Mutational analysis of a minibinder against a Bet v I/major latex protein domain

Target, a Bet v I/major latex protein domain-containing protein from Malvales (possibly a single domain of it): MFTHKPHHVHHTCYDKIQGCDLLEGEWGKVGTIISWRYVHDGKAKVSKQLVEAIDPSKNLTTFREIEGDQLKEYKSFVATLQASPKNKGSGSIVHWTVEYEKLHHGIAHPETLLQFLVDASKDIDAHLTQPN

Starting design, a 76-residue minibinder: SPIWIFEVIEWSFDDGRGGYRLLLRMRSNKKPVLVYAGGPPYLPNYPNMSPEEKKKAQEEFQRQLEEFFRRVREQQ

A model of the two together, with the target as the first chain:
């Protein structure tokens, strides 16, 4: 889903992720720039992210924030997501990281955003079925 | 300033083993240092749990996540 068809994510967790738009490049390719429309802390927000890495053998995609609210507090904000199908037997289900550098020492950790990502991942996981 | 890495792993196997990990690491000199690790040690039979059992396990995950955030604040 996140590697090949991120623009379908909003069908599973619309109260959190409202849409994903291709701004530049092609879906499923490194160097693609995408826009995420989402609701966080009770506010509609937009992020622009660069697809920085893809490893199809691991279902892994890395997104770098290049414009959006995260950059108001963090010099860098990078998410890596890896998902395996639950409904195909044994194996890992969800593995994701967020890597960030604070603008200065007094900046708090992004707790509500991390909670948002946890909640969104659980919504997606709860609604996944075996397609086709 | 250091680079922080927040990591979530949730896994399950068909033989009933399962679990999750919450990790916070910090990297300032190219080698990350583990700052905190949380999560239950083992969730037996996770793929075969009833919806009610899965809900209880998810509530426990949320409690562990809230404790994780509390500990992160204490380390600042």
């Amino acid at each position: 889903m996140f590697t090949h068809k991120p623009h379908h994510v909003h069908h599973t967790c619309y109260d959190k992720i409202q849409g994903c738009d291709l701004l530049e490049g092609e879906w499923g390719k490194v160097g693609t720039i995408i826009s995420w429309r989402y609701v966080h802390d009770g506010k509609a927000k937009v992020s622009k992210q660069l697809v920085e890495a893809i490893d199809p053998s691991k279902n892994l995609t890395t997104f770098r924030e290049i414009e959006g609210d995260q950059l108001k507090e963090y010099k860098s904000f990078v998410a890596t997501l890896q998902a395996s199908p639950k409904n195909k037997g044994s194996g890992s289900i969800v593995h994701w990281t967020v890597e960030y550098e604070k603008l200065h020492h007094g900046i708090a950790h992004p707790e509500t955003l991390l909670q948002f990502l946890v909640d969104a991942s659980k919504d997606i996981d709860a609604h996944l079925t075996q397609p086709n | 300033s250091p680079i922080w890495i927040f990591e979530v792993i949730e896994w399950s196997f068909d033989d009933g083993r399962g679990g999750y990990r919450l990790l916070l690491r910090m990297r300032s000199n190219k080698k990350p240092v583990l700052v905190y690790a949380g999560g239950p040690p083992y969730l037996p039979n996770y793929p075969n749990m009833s919806p009610e059992e899965k809900k209880k396990a998810q509530e426990e995950f949320q409690r562990q996540l809230e404790e994780f955030f509390r500990r992160v604040r204490e380390q600042q």

The site combines a target β-strand, running from S92 to K102, with the adjacent H109 loop and a helix bearing E111, L114, V118, K122 and D125. The binder's first strand lies alongside the target strand, with binder W4, F6, V8 and E10 forming backbone hydrogen bonds to target Y100, V98, W96 and V94, respectively. The binder's helix meets the target helix through its residues F61, L65, F69 and R73. All structures and outcomes here are computed rather than measured, with effects on binding predicted by evaluating modelled interfaces. Each step mutates the running best, initially the starting design, and is compared with it.

Step 1. I3F/L65F/V72A sends computed binding sharply down. In the running best, binder I3 rests against target E99 and E101, L65 against target V118, and V72 against target H109. The two new rings may crowd sites that hold aliphatic chains, while alanine offers the histidine less surface. The variant has no reliable modelled placement, however, so these explanations cannot be checked against new contacts.

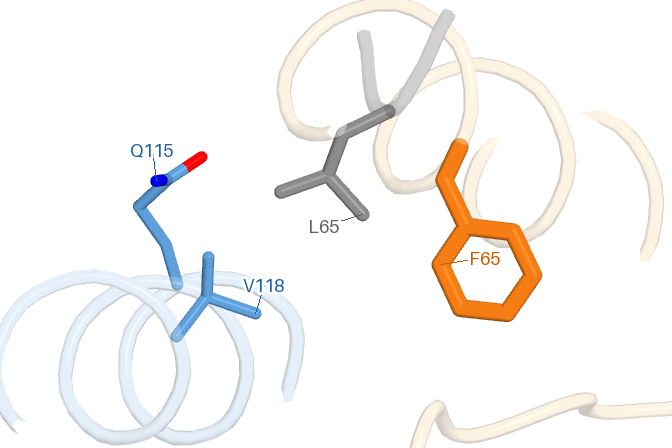
Binder L65F is shown near target Q115 and V118, with the variant overlaid on the earlier design's pose, the old side chain gray, the new one orange and target residues blue. In every panel, a dashed line is a polar contact in that particular model; some don't hold up in repeat predictions, and the text doesn't count them.

Step 2. E7K/S12A/F13Y is disfavored by the calculation. Binder K7 still touches target T97 but lacks the hydrogen bond and packing that E7 makes with target H95. Binder position 12 remains peripheral, while Y13 gains contact with target G91 and a backbone hydrogen bond to target K86. Losing the histidine interaction may outweigh these gains.

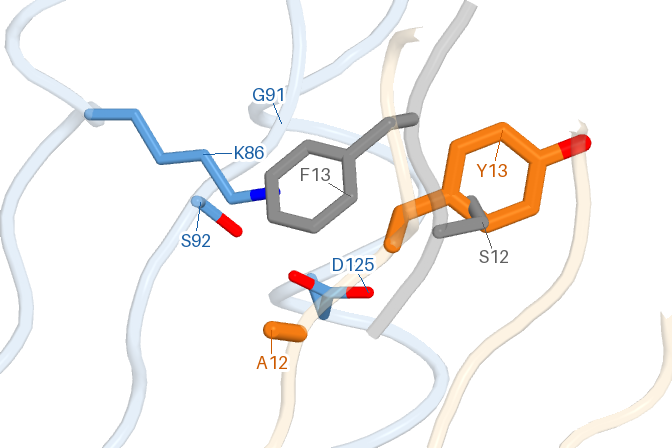
Binder F13Y and S12A appear with target K86, G91, S92 and D125, the old binder overlaid on the new pose.

Step 3. With S1Y/F6R, computed binding goes down steeply. Binder S1 originally hydrogen-bonds to target E101 and the K102 backbone, and binder F6 lies against target W96 and L114. No dependable pose emerges for the variant. Placing a charged arginine among those nonpolar side chains is a plausible cost, though it cannot be separated from the change at the terminus.

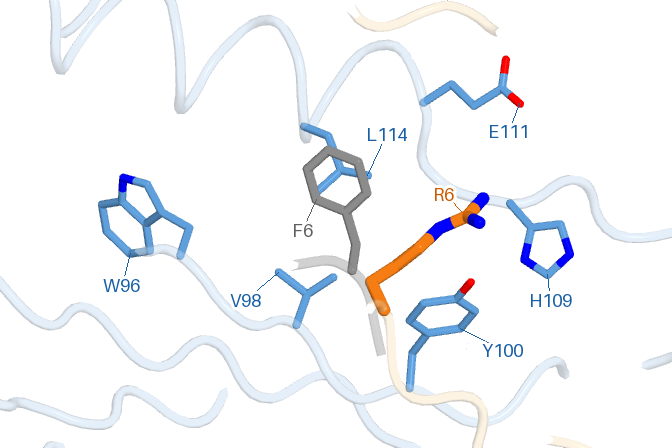
Binder F6R is shown with target W96, V98, Y100, H109, E111 and L114.

Step 4. P2A/D14F/F69A is strongly disfavored, and its position on the target is uncertain. Binder P2 only grazes the target, but D14 hydrogen-bonds to the target S90 backbone and F69 covers target E111 and L114. A phenylalanine side chain cannot make the aspartate's bond, and alanine cannot fill the space of a ring, so either loss could contribute.

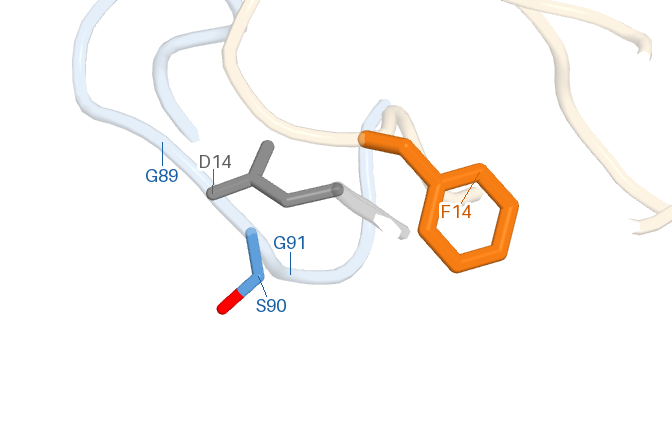
Binder D14F appears beside target G89, S90 and G91, the variant superimposed on the earlier design's pose.

Step 5. S1R/I3N/V72H brings computed binding far down. It replaces the serine that bonds to target E101 and K102, and puts polar groups where binder I3 meets target E99 and E101 and binder V72 meets target H109. Poorer nonpolar packing is one possible cause, but the modelled complex is too uncertain to show what the new residues do.

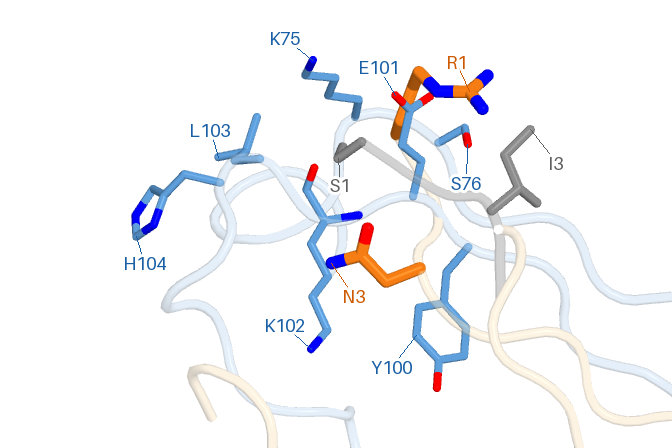
Binder S1R and I3N appear with target residues including Y100, E101 and K102, the variant superimposed on the earlier design's pose.

Step 6. Y46W/R73I is heavily disfavored by the calculation, which yields no trustworthy pose. In the running best, binder R73 forms a salt bridge with target E111, an interaction that isoleucine cannot supply. This is the most evident loss, although binder Y46, a loop residue without persistent target contact, could matter through the binder's own fold.

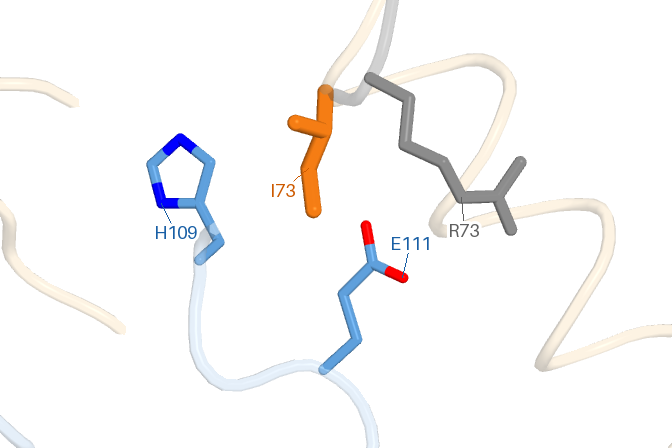
Binder R73I is shown with target H109 and E111.

Step 7. I3M/F6L/F69E leaves computed binding about the same. Binder M3 adds target Y100 to the contacts of I3. Binder L6 keeps the backbone pairing with target V98 and the contact with L114, exchanging W96 for Y100, P110 and E111. Binder E69 loses the phenylalanine's hold on the target helix, but the pose shifts and binder V8 reaches target L114 and V118, which may compensate. The mutations are not carried forward.

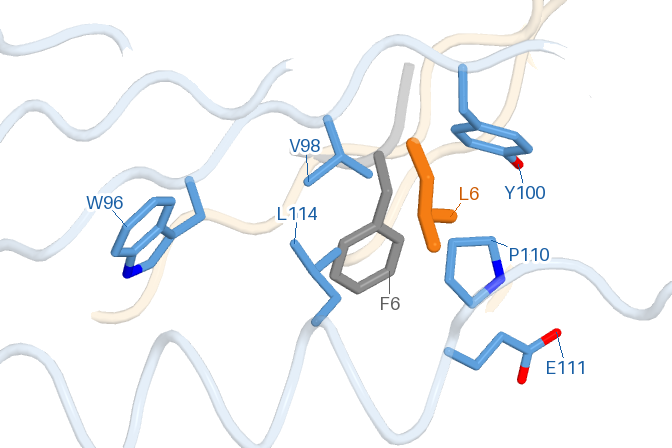
Binder F6L is shown with target W96, V98, Y100, P110, E111 and L114.

Step 8. For E7W/V8L/V72M, computed binding goes down. Binder W7 only brushes the target strand and lacks the hydrogen bond to target H95. Binder L8 keeps its backbone pairing, but in the shifted pose neither it nor binder F6 packs against target W96. Binder M72 reaches target L114 as well as H109, apparently too little to offset the losses along the strand.

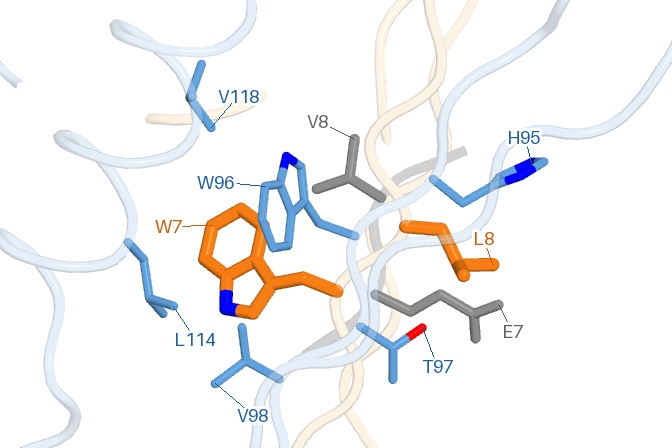
Binder E7W and V8L are shown with target H95, W96, T97, V98, L114 and V118.

Step 9. F6Y/Q62M/L65M is strongly disfavored. It adds a hydroxyl to the binder ring lying against target W96 and L114, removes the amide that hydrogen-bonds to target Q115, and places a more flexible chain beside target V118. Burying a hydroxyl without a partner could be costly, but with no reliable pose the cause remains open.

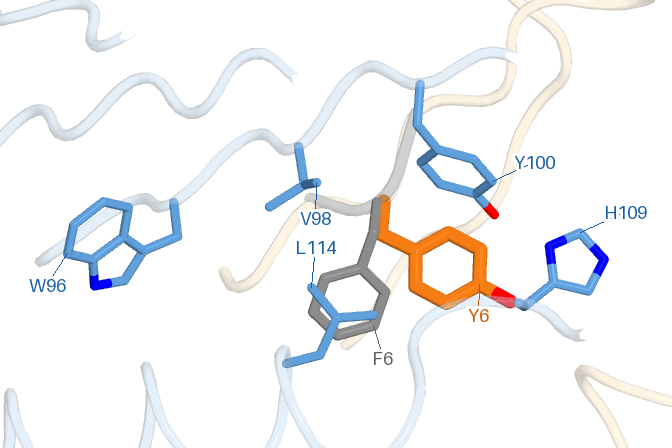
Binder F6Y is shown with target W96, V98, Y100, H109 and L114.

Step 10. I3Y/Q76R takes computed binding down. Binder Y3 gains a hydrogen bond to target E99 and packs against E99 and Y100, giving up E101. At the binder's other end, R76 loses both the hydrogen bond and the packing that Q76 makes with target H109. The new bond seems not to repay what is lost.

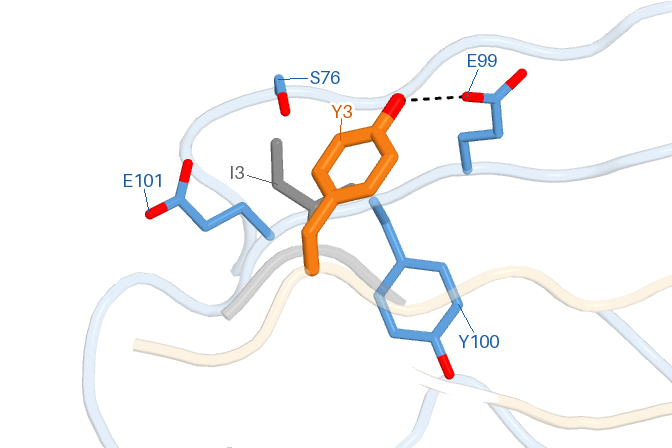
Binder I3Y is shown with target S76, E99, Y100 and E101.

Step 11. S12I/D14Y is essentially neutral in the calculation. Binder I12, like the serine, makes only glancing contact, and Y14 loses the hydrogen bond to target S90. Nearby, binder W11 gains packing against target V94 and K122, and binder F13 against target D125, while binder E10 loses its backbone pairing with target V94. Added packing and lost hydrogen bonds may roughly cancel. The starting design remains the running best.

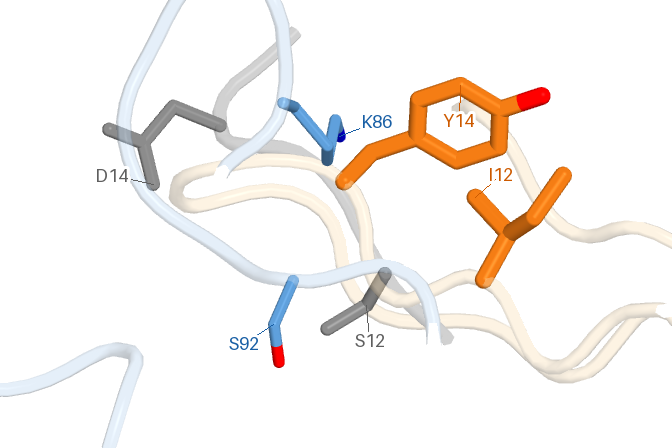
Binder S12I and D14Y appear with target K86 and S92, the old binder overlaid on the new pose.

Step 12. With L24K/V72I, computed binding goes sharply down, and the binder cannot be placed with confidence. Binder L24, on the second strand, has no persistent target contact in the running best, and V72I only slightly enlarges a side chain touching target H109. These contacts do not explain so large an effect. A lysine at position 24 might instead disturb the binder's own packing.

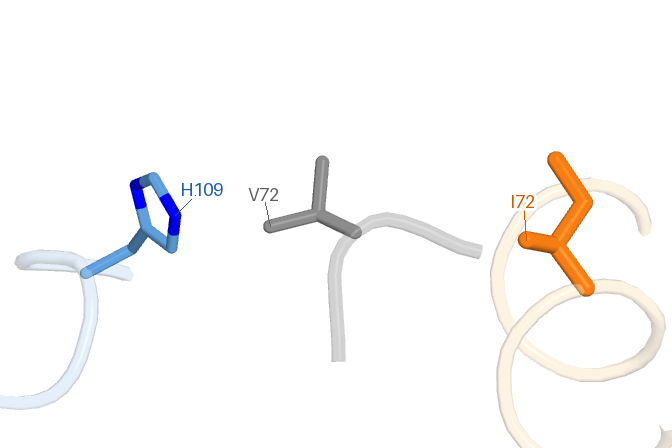
Binder V72I appears beside target H109, the variant superimposed on the earlier design's pose.

Step 13. W4Y/V8I is favored by the calculation and becomes the running best. Binder Y4 preserves the tryptophan's backbone pairing with target Y100 and its packing against Y100, K102 and H109. Binder I8 keeps both interactions with target W96 and also reaches target L117 and V118. Isoleucine retains the β-branching that suits a strand while adding a carbon, which plausibly helps it span the target's strand and helix. Binder S12 also gains hydrogen bonds to target S92 and D125, although binder F6 loses contact with target W96. Neither mutation is tested alone, so the gain belongs to the pair.

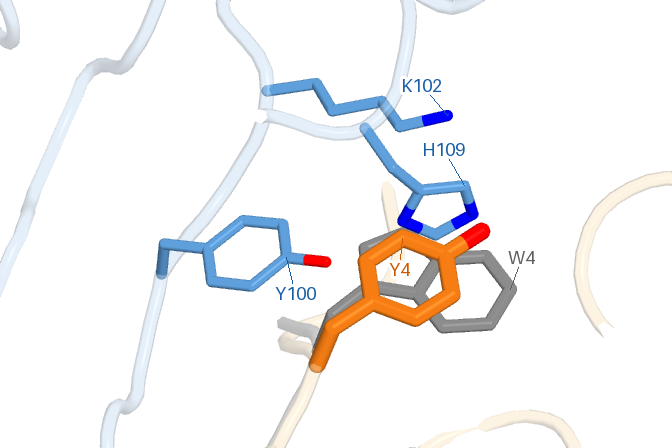
Binder W4Y is shown with target Y100, K102 and H109.

Step 14. F6W/E7M/Y20W drives computed binding far down. Binder W6 touches target T97 in place of L114 and V118 and loses its backbone pairing with V98. Binder M7 leaves target H95 for L117 and V118, and W20 loses the tyrosine's contact with target D125. The pose shifts, and binder Y4 no longer pairs with target Y100. Positions 6 and 7 appear to exchange sides, suggesting that the new side chains upset the strand's orientation.

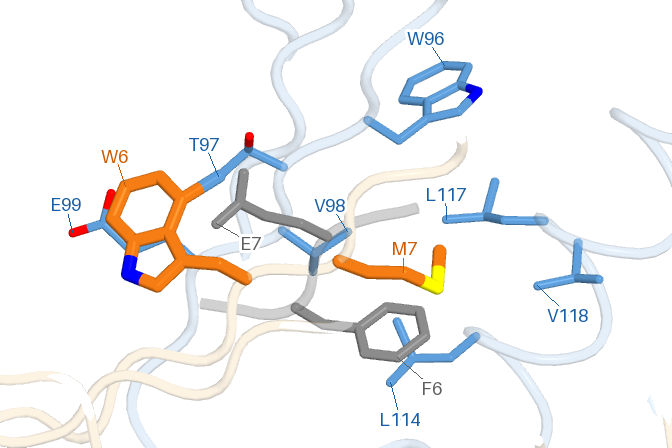
Binder E7M and F6W are shown with target residues including T97, V98, L114, L117 and V118.

Step 15. With E10L/W11V/E66D, computed binding goes up, and all three mutations are carried forward. Binder E10 sits close to target D125, bringing two negative charges together. L10 removes that likely repulsion, keeps the backbone pairing with target V94 and lies against target S121, K122 and D125. Binder V11 touches target I93 as the tryptophan does, and position 66 has no persistent target contact with either acid. Binder S12 gains further hydrogen bonds, to target K86 and S92. The change at position 10 offers the clearest rationale, but its share is not isolated.

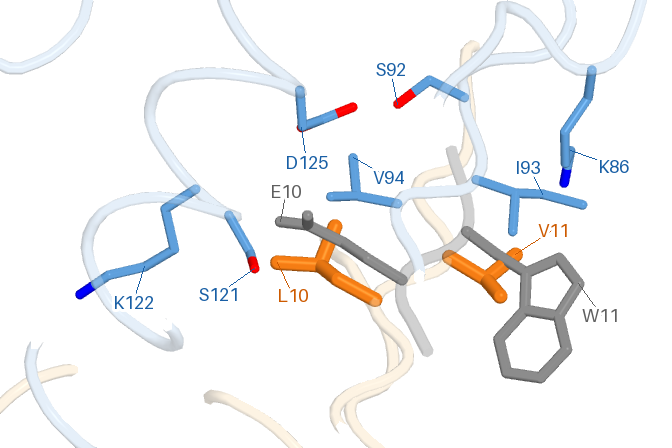
Binder E10L and W11V are shown with target K86, S92, I93, V94, S121, K122 and D125.

Step 16. G19M/V33I/P41G is favored and becomes the running best. Binder positions 19 and 41 lie in loops and position 33 on the third strand, and none makes sustained target contact before or after mutation. Direct contacts therefore do not explain the result. Elsewhere, binder L24 and F69 gain packing against target V118, and binder S1 against target E101, while binder Y20 loses target K122. A subtle adjustment of the binder's fold may be responsible.

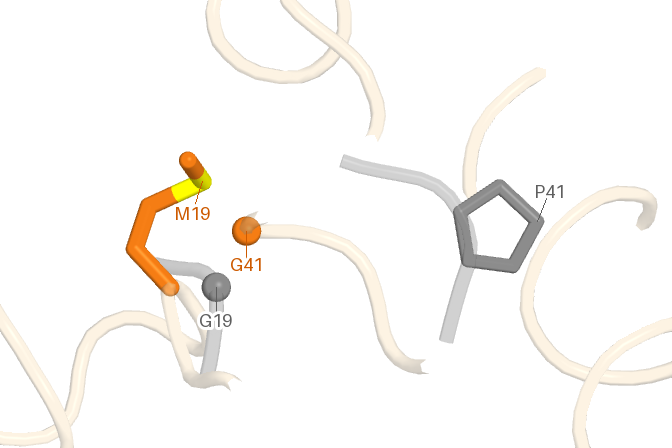
Binder G19M and P41G are shown, with no target residue near enough to be drawn.

Step 17. I5M/E7K/V72L is strongly disfavored and is not kept. Binder M5 touches target E101 in place of E99, and K7 trades the hydrogen bond to target H95 for contact with T97 and E99. Binder L72 stays against target H109. In the shifted pose, binder Y4 pairs with target K102, consistent with the strand sliding by two residues. Attraction between the new lysine and target E99 might encourage this, although no such slide is evident with E7K in step 2.

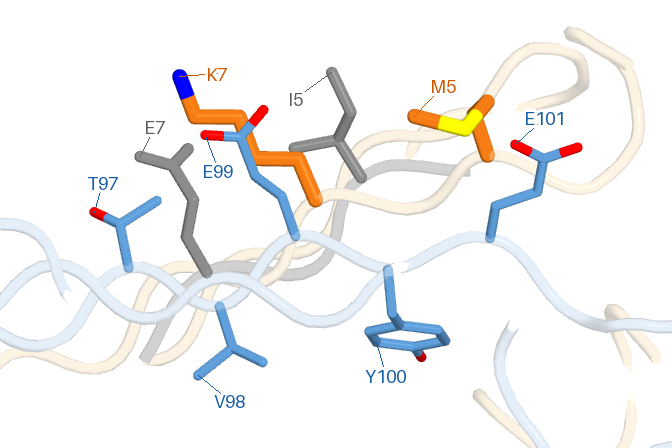
Binder E7K and I5M appear with target T97, V98, E99, Y100 and E101, the old binder overlaid on the new pose.

The overall best is the design from step 16, which carries W4Y/V8I/E10L/W11V/G19M/V33I/P41G/E66D. The calculation favors it over the starting design by a wide margin, and its interface is predicted with confidence.

Final design: SPIYIFEIILVSFDDGRGMYRLLLRMRSNKKPILVYAGGPGYLPNYPNMSPEEKKKAQEEFQRQLDEFFRRVREQQ

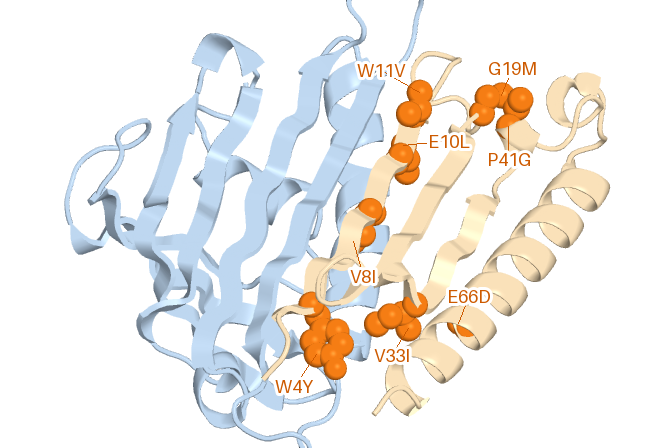
The whole final complex is shown with the target pale blue, the binder pale orange and the side chains that differ from the start as orange spheres.

Against this target, the predictions favor a binder strand held in register, with positions 4, 6, 8, 10 and 12 pairing with the backbones of target Y100, V98, W96, V94 and S92. The preferred designs have an aromatic residue at position 4 against target Y100, K102 and H109, and phenylalanine at 6 against target L114, with leucine tolerated in one combination. They place isoleucine at 8 against target W96, L117 and V118, and uncharged leucine at 10 beside target D125. Polar contacts come from binder E7 with target H95 and binder S12 with target S92 and D125. On the binder's helix, F69 covers target L114 and V118, a compact V72 meets target H109, and a positive R73 complements target E111.

The predictions argue against an acid next to target D125, and against arginine, tyrosine or tryptophan at binder position 6. Every variant that replaces binder E7, V72 or R73 is also disfavored. Because each mutation is tested alongside others, these preferences are inferences from combinations. Taken together, they favor preserving the strand pairing and its polar contacts while fitting moderately sized nonpolar side chains against the target helix.